# Side-chain changes in a minibinder against RuvC

The surface that the binder covered on RuvC, the bacterial endonuclease that resolves Holliday junctions, was a largely hydrophobic patch formed by helices, bordered by loops and a polar strand-and-turn segment. The binder, a protein of 80 residues, faced it with two helices. All structures and binding changes described here were predicted by computation, and none was observed in an experiment.

Target sequence: MKSRVLGVDPGSAATGWALVTAEGNRFRVEDSGVVRTPSGERAQRLAVLFKEFSTIVERLKPECAAVESGFFGKNPKSGLSLAESRGVLLAALGLQNISVHSYSPAEVKSAIVGNGRADKQQIVYMVVRLLALSKNPPQDAADAMAIAMTHLQLRKWPGR

Starting binder sequence: NPQLEADRAHVAAETAEIEKLIDLIAELQYFLANTAPDSPGGEEKREFYKSGIRVFKRTLAIYQQDRVDTIADIRELLAQ

The predicted pose of the binder on its target:
Amino acid sequence: MKSRVLGVDPGSAATGWALVTAEGNRFRVEDSGVVRTPSGERAQRLAVLFKEFSTIVERLKPECAAVESGFFGKNPKSGLSLAESRGVLLAALGLQNISVHSYSPAEVKSAIVGNGRADKQQIVYMVVRLLALSKNPPQDAADAMAIAMTHLQLRKWPGR
Amino acid sequence: NPQLEADRAHVAAETAEIEKLIDLIAELQYFLANTAPDSPGGEEKREFYKSGIRVFKRTLAIYQQDRVDTIADIRELLAQ
Repeated sequence: MKSRVLGVDPGSAATGWALVTAEGNRFRVEDSGVVRTPSGERAQRLAVLFKEFSTIVERLKPECAAVESGFFGKNPKSGLSLAESRGVLLAALGLQNISVHSYSPAEVKSAIVGNGRADKQQIVYMVVRLLALSKNPPQDAADAMAIAMTHLQLRKWPGR
Repeated sequence: NPQLEADRAHVAAETAEIEKLIDLIAELQYFLANTAPDSPGGEEKREFYKSGIRVFKRTLAIYQQDRVDTIADIRELLAQ
């Protein structure tokens, strides 16, 4: 059975995405990229994000999406901006009837590296090797791959 | 039979991935054995090697079981 999951790493200026396919338990990246919002007013940047991401979703036709849940930490302004970007992505997915599954940063790190406190270089190291990539992807795309893999691993581990 | 050919191709590709995982585990075990805890950053490196080994071993066990199951499917198809 073939599962196609769109991993999404929301960001205020850059959003990573990756379509990860499972055929049984073998994972591979079908396509990946980053949506960058150009400089300008926030509303216009969010409109660009919505339009570009919607086009990607229409093209890829994923079975579902795995999206990283926000963690707002200590800085309310950056947390608000991240939440706005995430909301735009959820709306795009919702309009196309794509079911969404959310995972915390700690859940993704634990699933991919085995340590909820892993750094970004460790995520890239594991993603490259687990997906047998020939070269390192951009960090935001690697994070999106990790998010999709987290979802696919949980579907493969339901206790049989 | 298209399903039989698909299952055979899956086993071949998965066998190659199993071999790569075994090599990756051995590589991290070598790094772990050669990183002293009291060396600069040694404890952090050792923690990463240990967790990576655990993740790769988990992935390996999944692929090994899936290979067993796929071979059983092939045997069923050949028996009809």

Each mutant was made from and compared with the parent sequence, meaning the best design up to that point. A change was carried forward only if its mutant came out ahead.

## 1. Phe48Tyr

Phe48, on the binder's second helix, rested against the target's Val113, Gln122, Tyr125 and Met126. Tyrosine here was predicted to be very harmful, and the mutant could not be placed reliably on the target. The added hydroxyl probably lacked room or a hydrogen-bonding partner in this mostly nonpolar site.

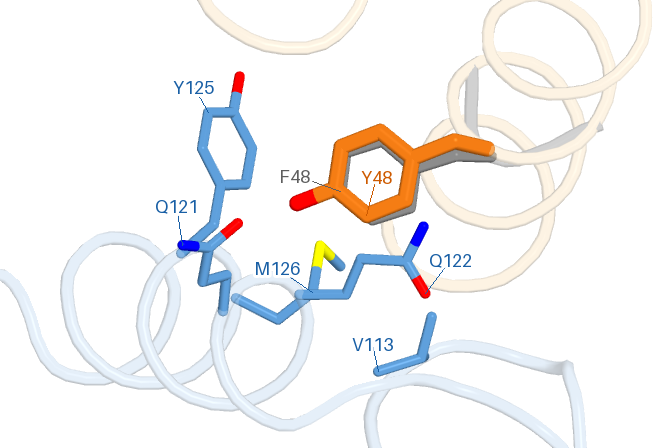
Phe48Tyr is overlaid on the parent's pose, with the old side chain gray, the new one orange, and target residues Val113, Gln122, Tyr125 and Met126 blue. Dashes in these pictures mark polar contacts in a single prediction; the description keeps to bonds found in a majority of the models.

## 2. Glu14Leu

Glu14, on the binder's first helix, had no lasting contact with the target. The leucine mutant came out far ahead in the prediction and became the parent sequence. Leu14 lay against target Arg26, although binder Arg58 lost contact with target Trp157. Arginine has a hydrocarbon stem beneath its charged tip, which may have offered leucine a useful packing surface.

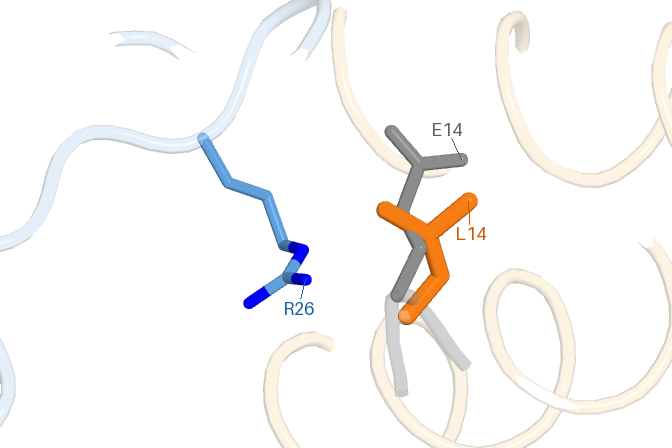
Glu14Leu is shown beside target Arg26.

## 3. Phe48Leu

Leucine replaced the binder's aromatic ring among target Val113, Gln122, Tyr125 and Met126. This mutant was a much poorer predicted binder, with no dependable binding arrangement. Together with the tyrosine result, this suggested that the site required the size and flat shape of phenylalanine as well as its hydrophobicity.

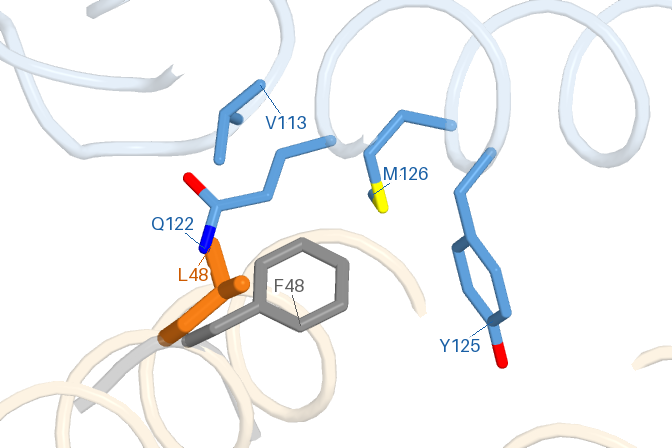
Phe48Leu is overlaid on the parent's pose among target Val113, Gln122, Tyr125 and Met126.

## 4. Ala13Trp

Ala13, on the binder's first helix, only grazed target Arg26. Tryptophan was predicted to be harmless but no improvement, and it was not kept. Its ring lay against Arg26, while binder Tyr63 lost contact with that same target residue, so one interaction may simply have replaced another.

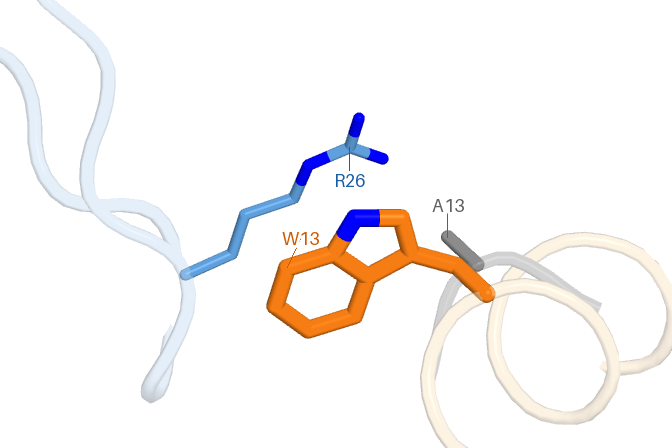
Ala13Trp is shown with target Arg26.

## 5. Ala13Asp

The same binder alanine, at the fringe of target Arg26, was changed to aspartate. The mutant came out about level in the prediction, and alanine stayed. Asp13 formed salt bridges with target Arg26 and Arg28, and binder Glu17 gained contact with Arg26. The new charge pairs perhaps only repaid the cost of displacing water from the charged groups.

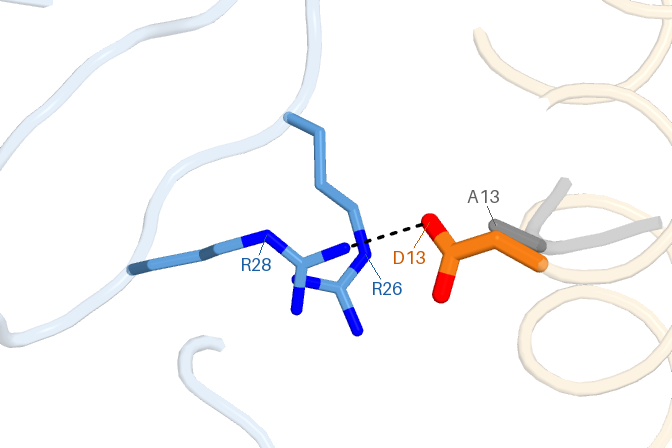
Ala13Asp is shown with target Arg26 and Arg28.

## 6. Glu17Asn

Glu17, on the binder's first helix, formed a salt bridge with target Arg28. Asparagine was computed to be strongly unfavorable, leaving the binder's position uncertain. The shorter, neutral side chain probably gave up the charge pair without supplying anything in exchange, and asparagine also tends to suit helices poorly.

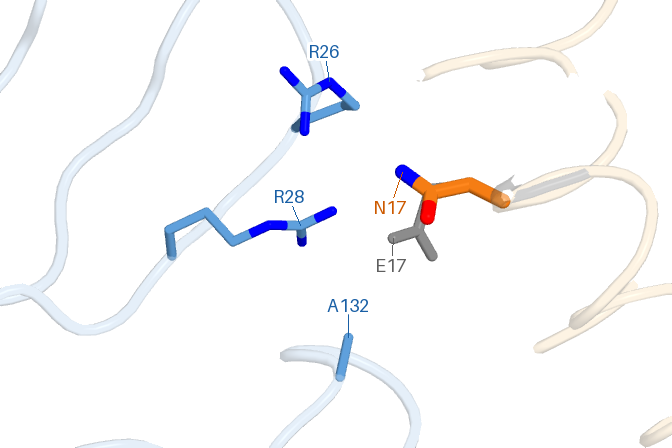
Glu17Asn is superimposed on the parent's pose near target Arg26, Arg28 and Ala132.

## 7. Val55Arg

Val55, on the binder's second helix, nestled against target Val113, Met126 and Leu130. Arginine was predicted to be severely damaging, and no convincing complex emerged. A long, charged side chain was presumably hard to fit among these hydrophobic neighbors.

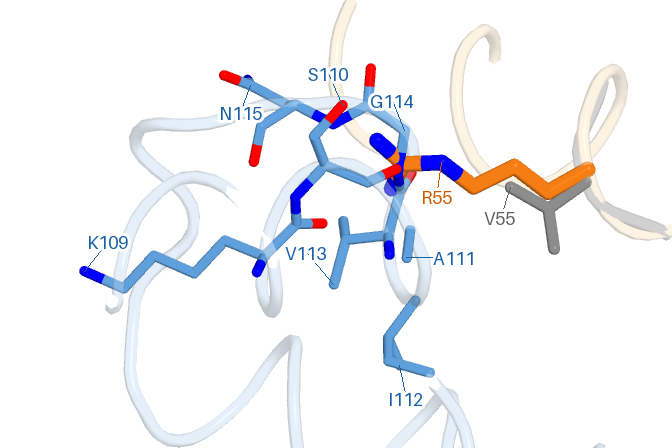
Val55Arg is overlaid on the parent's pose beside the target segment from Lys109 to Asn115.

## 8. Glu27Asp

Glu27, on the binder's first helix, made only marginal contact with target Tyr125. Aspartate, which kept the charge on a chain one carbon shorter, came out far behind in the prediction. The binder had no reliable placement. So light a contact did not explain the loss, though reduced reach or a less stable helix may have contributed.

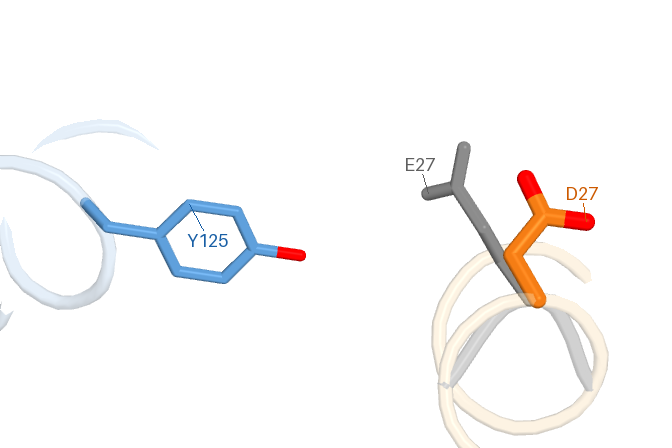
Glu27Asp is superimposed on the parent's pose next to target Tyr125.

## 9. Glu27Ile

The binder glutamate that brushed target Tyr125 was next changed to nonpolar isoleucine. This too was predicted to be very harmful, with no well-defined complex. The cause was again unclear, but both replacements were shorter than glutamate and lacked its combination of reach and charge.

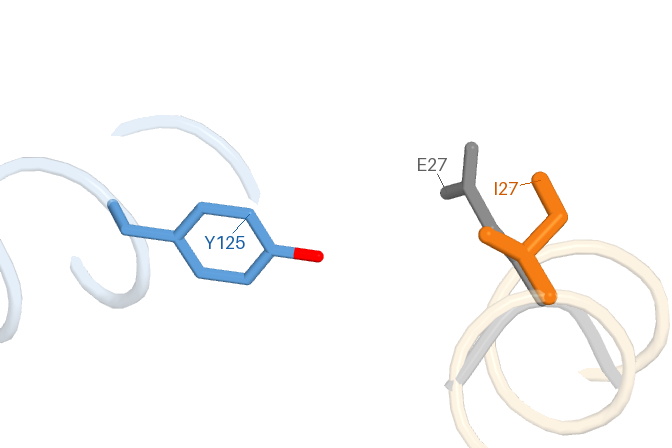
Glu27Ile is overlaid on the parent's pose next to target Tyr125.

## 10. Ser51Tyr

Ser51, on the binder's second helix, hydrogen-bonded to the backbone of target Val113 and touched target Gly114. The tyrosine mutant was a poorer predicted binder. Tyr51 bonded instead to the backbone of target Ala111 and met the target's Ile112, Val113, Gly114 and Met126.

The binder shifted. Its Glu27 and Leu28 engaged target Tyr125, but its Phe56 left that residue and its Val55 lost target Val113 and Leu130. In this parent, making room for the ring apparently cost more central packing than it added.

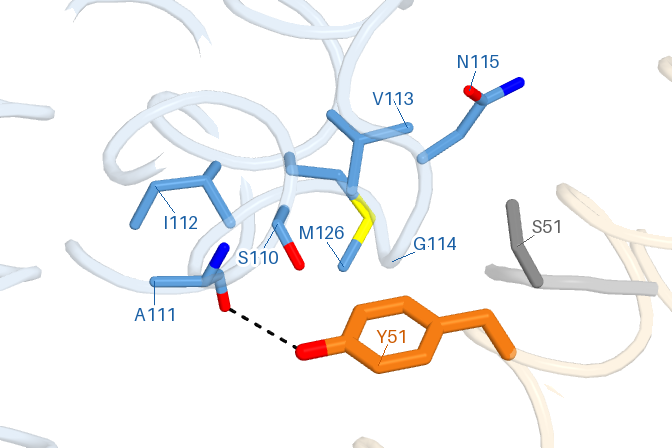
Ser51Tyr is shown with target Ala111, Ile112, Val113, Gly114 and Met126.

## 11. Leu14Phe

Binder Leu14, which lay against target Arg26, was enlarged to phenylalanine. The change was computed to be unfavorable. The ring hardly reached Arg26, and a new contact between binder Leu28 and target Tyr125 did not compensate. Leucine's branched shape probably fitted the arginine better than a rigid ring did.

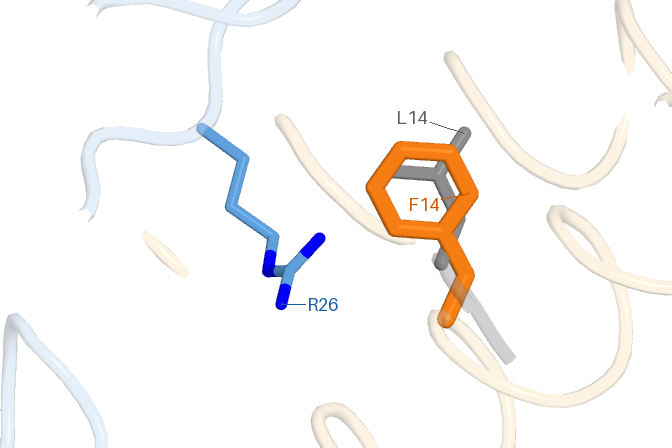
Leu14Phe is shown beside target Arg26.

## 12. Leu28Phe

Leu28, on the binder's first helix, sat just within reach of target Tyr125. Phenylalanine was predicted to be highly damaging. It did press against Tyr125, but binder Phe56 lost its own contact there, and binder Asp66 lost its hydrogen bond to target Asn25. The larger residue may have disturbed the seating of the second helix.

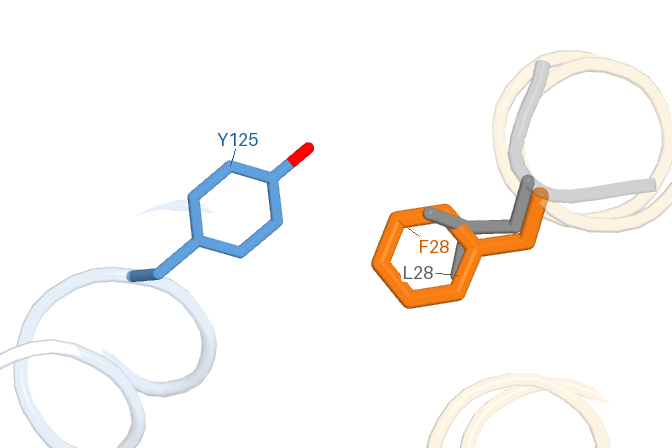
Leu28Phe is shown with target Tyr125.

## 13. Val55Met

Methionine replaced the binder valine that contacted target Val113, Met126 and Leu130. The mutant came out far behind in the prediction and had no trustworthy pose. Since methionine is also hydrophobic, its extra length and different shape were the likely difficulty.

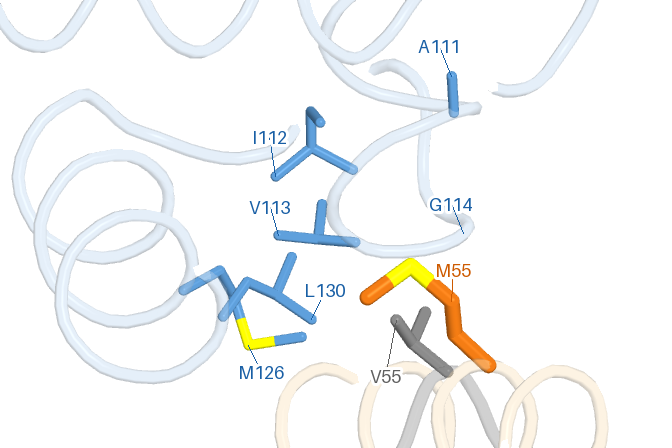
Val55Met is shown among target Ile112, Val113, Met126 and Leu130.

## 14. Val55Tyr

Tyrosine was tried at the same binder position, facing target Val113, Met126 and Leu130. It was computed to be strongly unfavorable, and the binding geometry was again unresolved. Charged, flexible nonpolar and aromatic replacements had all fared badly, suggesting a space suited to a compact side chain.

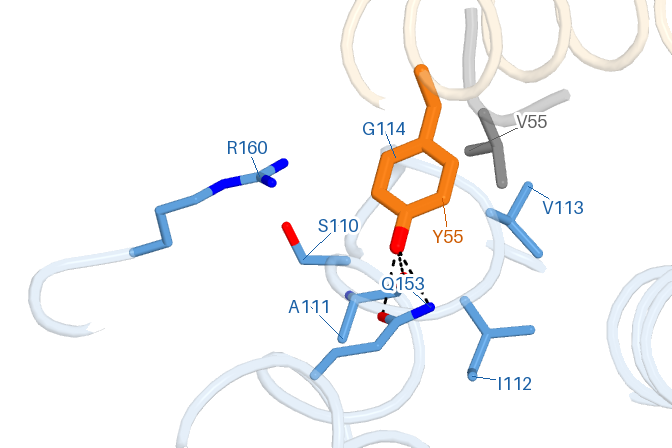
Val55Tyr is shown with target Ser110 through Gly114, Gln153 and Arg160.

## 15. Glu17His

Histidine replaced binder Glu17, the salt-bridge partner of target Arg28. The change was predicted to be highly advantageous and joined Leu14 in the parent sequence. His17 hydrogen-bonded to target Arg26 and to the backbone of target Arg129 and Leu130, while resting against the target's Leu131 and Ala132. Elsewhere, binder Ala13 and Arg58 gained contact with target Arg26 and Trp157, respectively, and binder Asp66 lost its bond to target Asn25.

The salt bridge was therefore replaceable. Histidine's ring, able both to pack and to hydrogen-bond, probably helped by linking two separate stretches of the target chain.

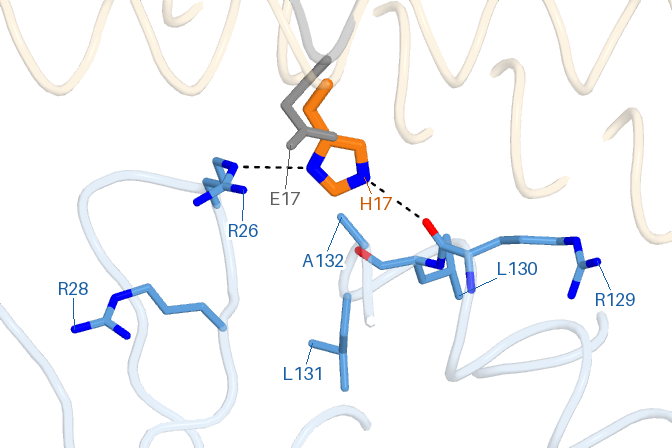
Glu17His is shown with target Arg26, Arg28 and Arg129 through Ala132.

## 16. Lys20Val

Lys20, on the binder's first helix, lightly touched target Ala132. The valine mutant was a much poorer predicted binder and could not be positioned with confidence. The contacts offered little explanation, although valine's branching near the backbone can destabilize an exposed stretch of helix.

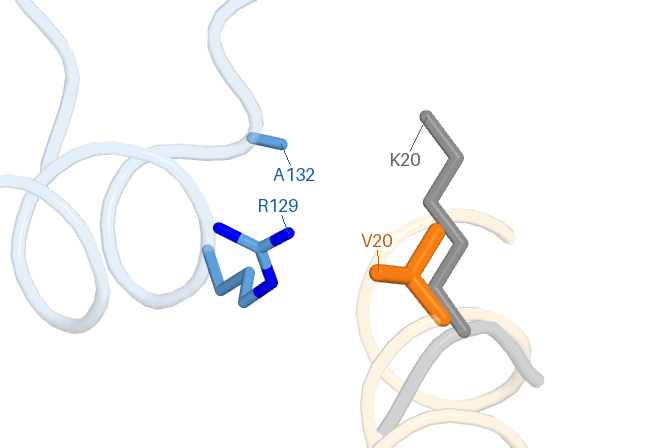
Lys20Val is overlaid on the parent's pose near target Arg129 and Ala132.

## 17. Leu14Phe

Binder Leu14, still against target Arg26, was changed to phenylalanine with His17 now present. This was predicted to be very harmful. Phe14 kept contact with Arg26, but binder His17 lost its hydrogen bond to that arginine and its contact with target Ala132. Binder Arg58 also left target Trp157, while binder Asp66 regained its bond to target Asn25. The ring again seemed a poorer fit, this time disturbing the histidine one helical turn away.

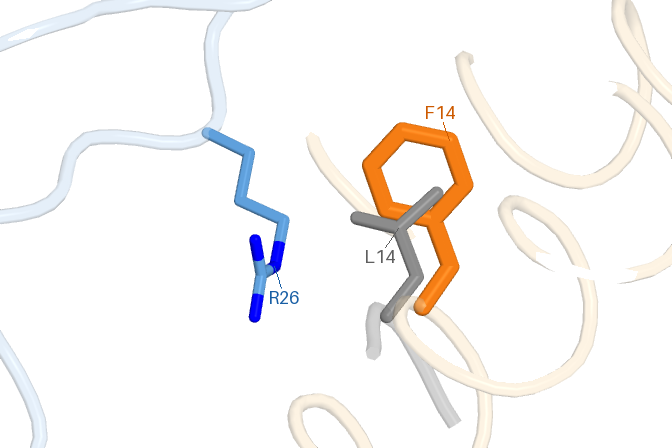
Leu14Phe is shown next to target Arg26.

## 18. Phe56Val

Phe56, on the binder's second helix, spread across target Tyr125, Met126, Arg129 and Leu130. The smaller valine was predicted to be helpful and was carried into the parent sequence. Val56 itself only skimmed target Met126 and Leu130, but binder Lys20, Leu21 and Leu24 gained contacts with target Ala132, Leu130 and Tyr125, respectively. Binder His17 lost its bond to the backbone of target Arg129, and binder Thr59 left target Leu130. Removing the bulky ring may have let the first helix settle closer, outweighing these losses.

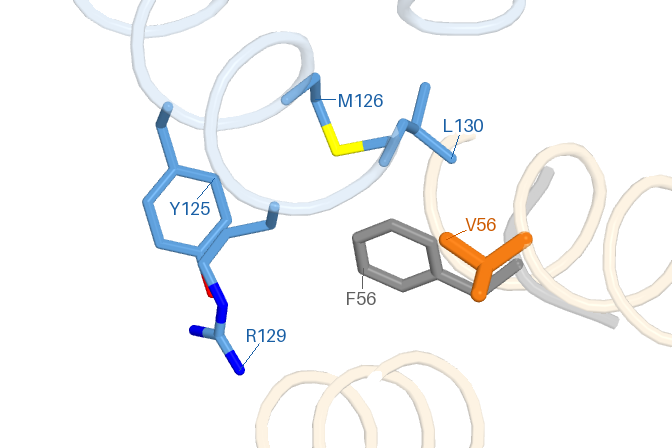
Phe56Val is shown with target Tyr125, Met126, Arg129 and Leu130.

## 19. Ser51Tyr

Binder Ser51 now hydrogen-bonded to target Asn115 as well as to the backbone of target Val113, and it still touched target Gly114. In this parent, tyrosine was predicted to be tolerated, with no clear gain, so serine stayed. Tyr51 lay against target Gly114 and Asn115, perhaps trading hydrogen bonds for packing of similar worth. The contrast with mutant 10 suggested that the cost of a large residue depended on the surrounding interface.

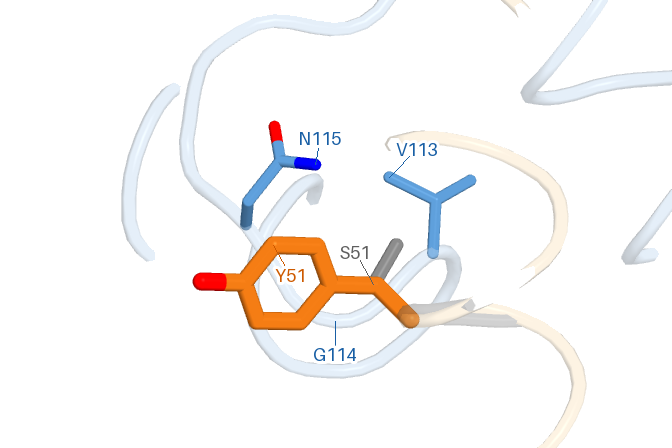
Ser51Tyr is shown with target Val113, Gly114 and Asn115.

## The best design and what the predictions favored

The best design was mutant 18, carrying Glu14Leu/Glu17His/Phe56Val. It was a far better predicted binder than the start, and its interface was modelled with confidence.

Final sequence: NPQLEADRAHVAALTAHIEKLIDLIAELQYFLANTAPDSPGGEEKREFYKSGIRVVKRTLAIYQQDRVDTIADIRELLAQ

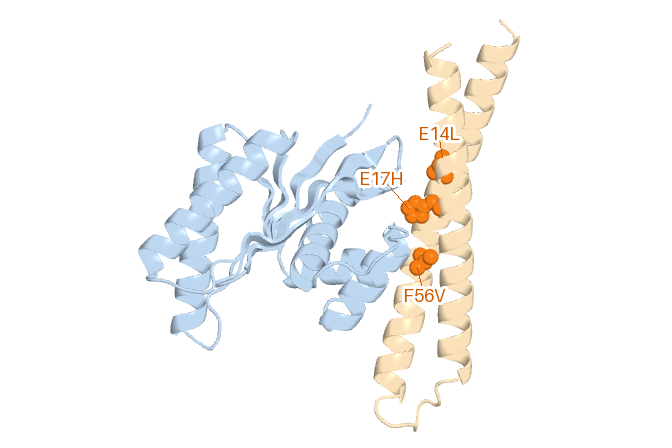
The whole final complex is shown with the target pale blue, the binder pale orange, and the side chains that differ from the start as orange spheres.

On the binder's second helix, the predictions favored a close hydrophobic fit around target Val113 and Met126, with phenylalanine at position 48 and compact valine at 55. Valine was preferred to phenylalanine at 56, and a small serine at 51 supplied a hydrogen bond to the target backbone. Farther along, binder Arg58, Thr59, Ile62, Tyr63 and Asp66 covered the region around target Asn25 and Trp157, though these positions were never varied.

On the first helix, the predictions favored leucine at 14 against target Arg26, and histidine at 17 to connect that arginine with the target's Leu130 to Ala132. Binder position 13 accepted very different side chains without benefit, whereas Lys20, Glu27 and Leu28 were sensitive to change despite their light contacts when tested.

The predictions argued against larger side chains at binder positions 14, 28 and 55, tyrosine or leucine at 48, asparagine at 17, and shorter replacements at 20 and 27. Overall, they favored side chains sized to let both helices lie against RuvC together.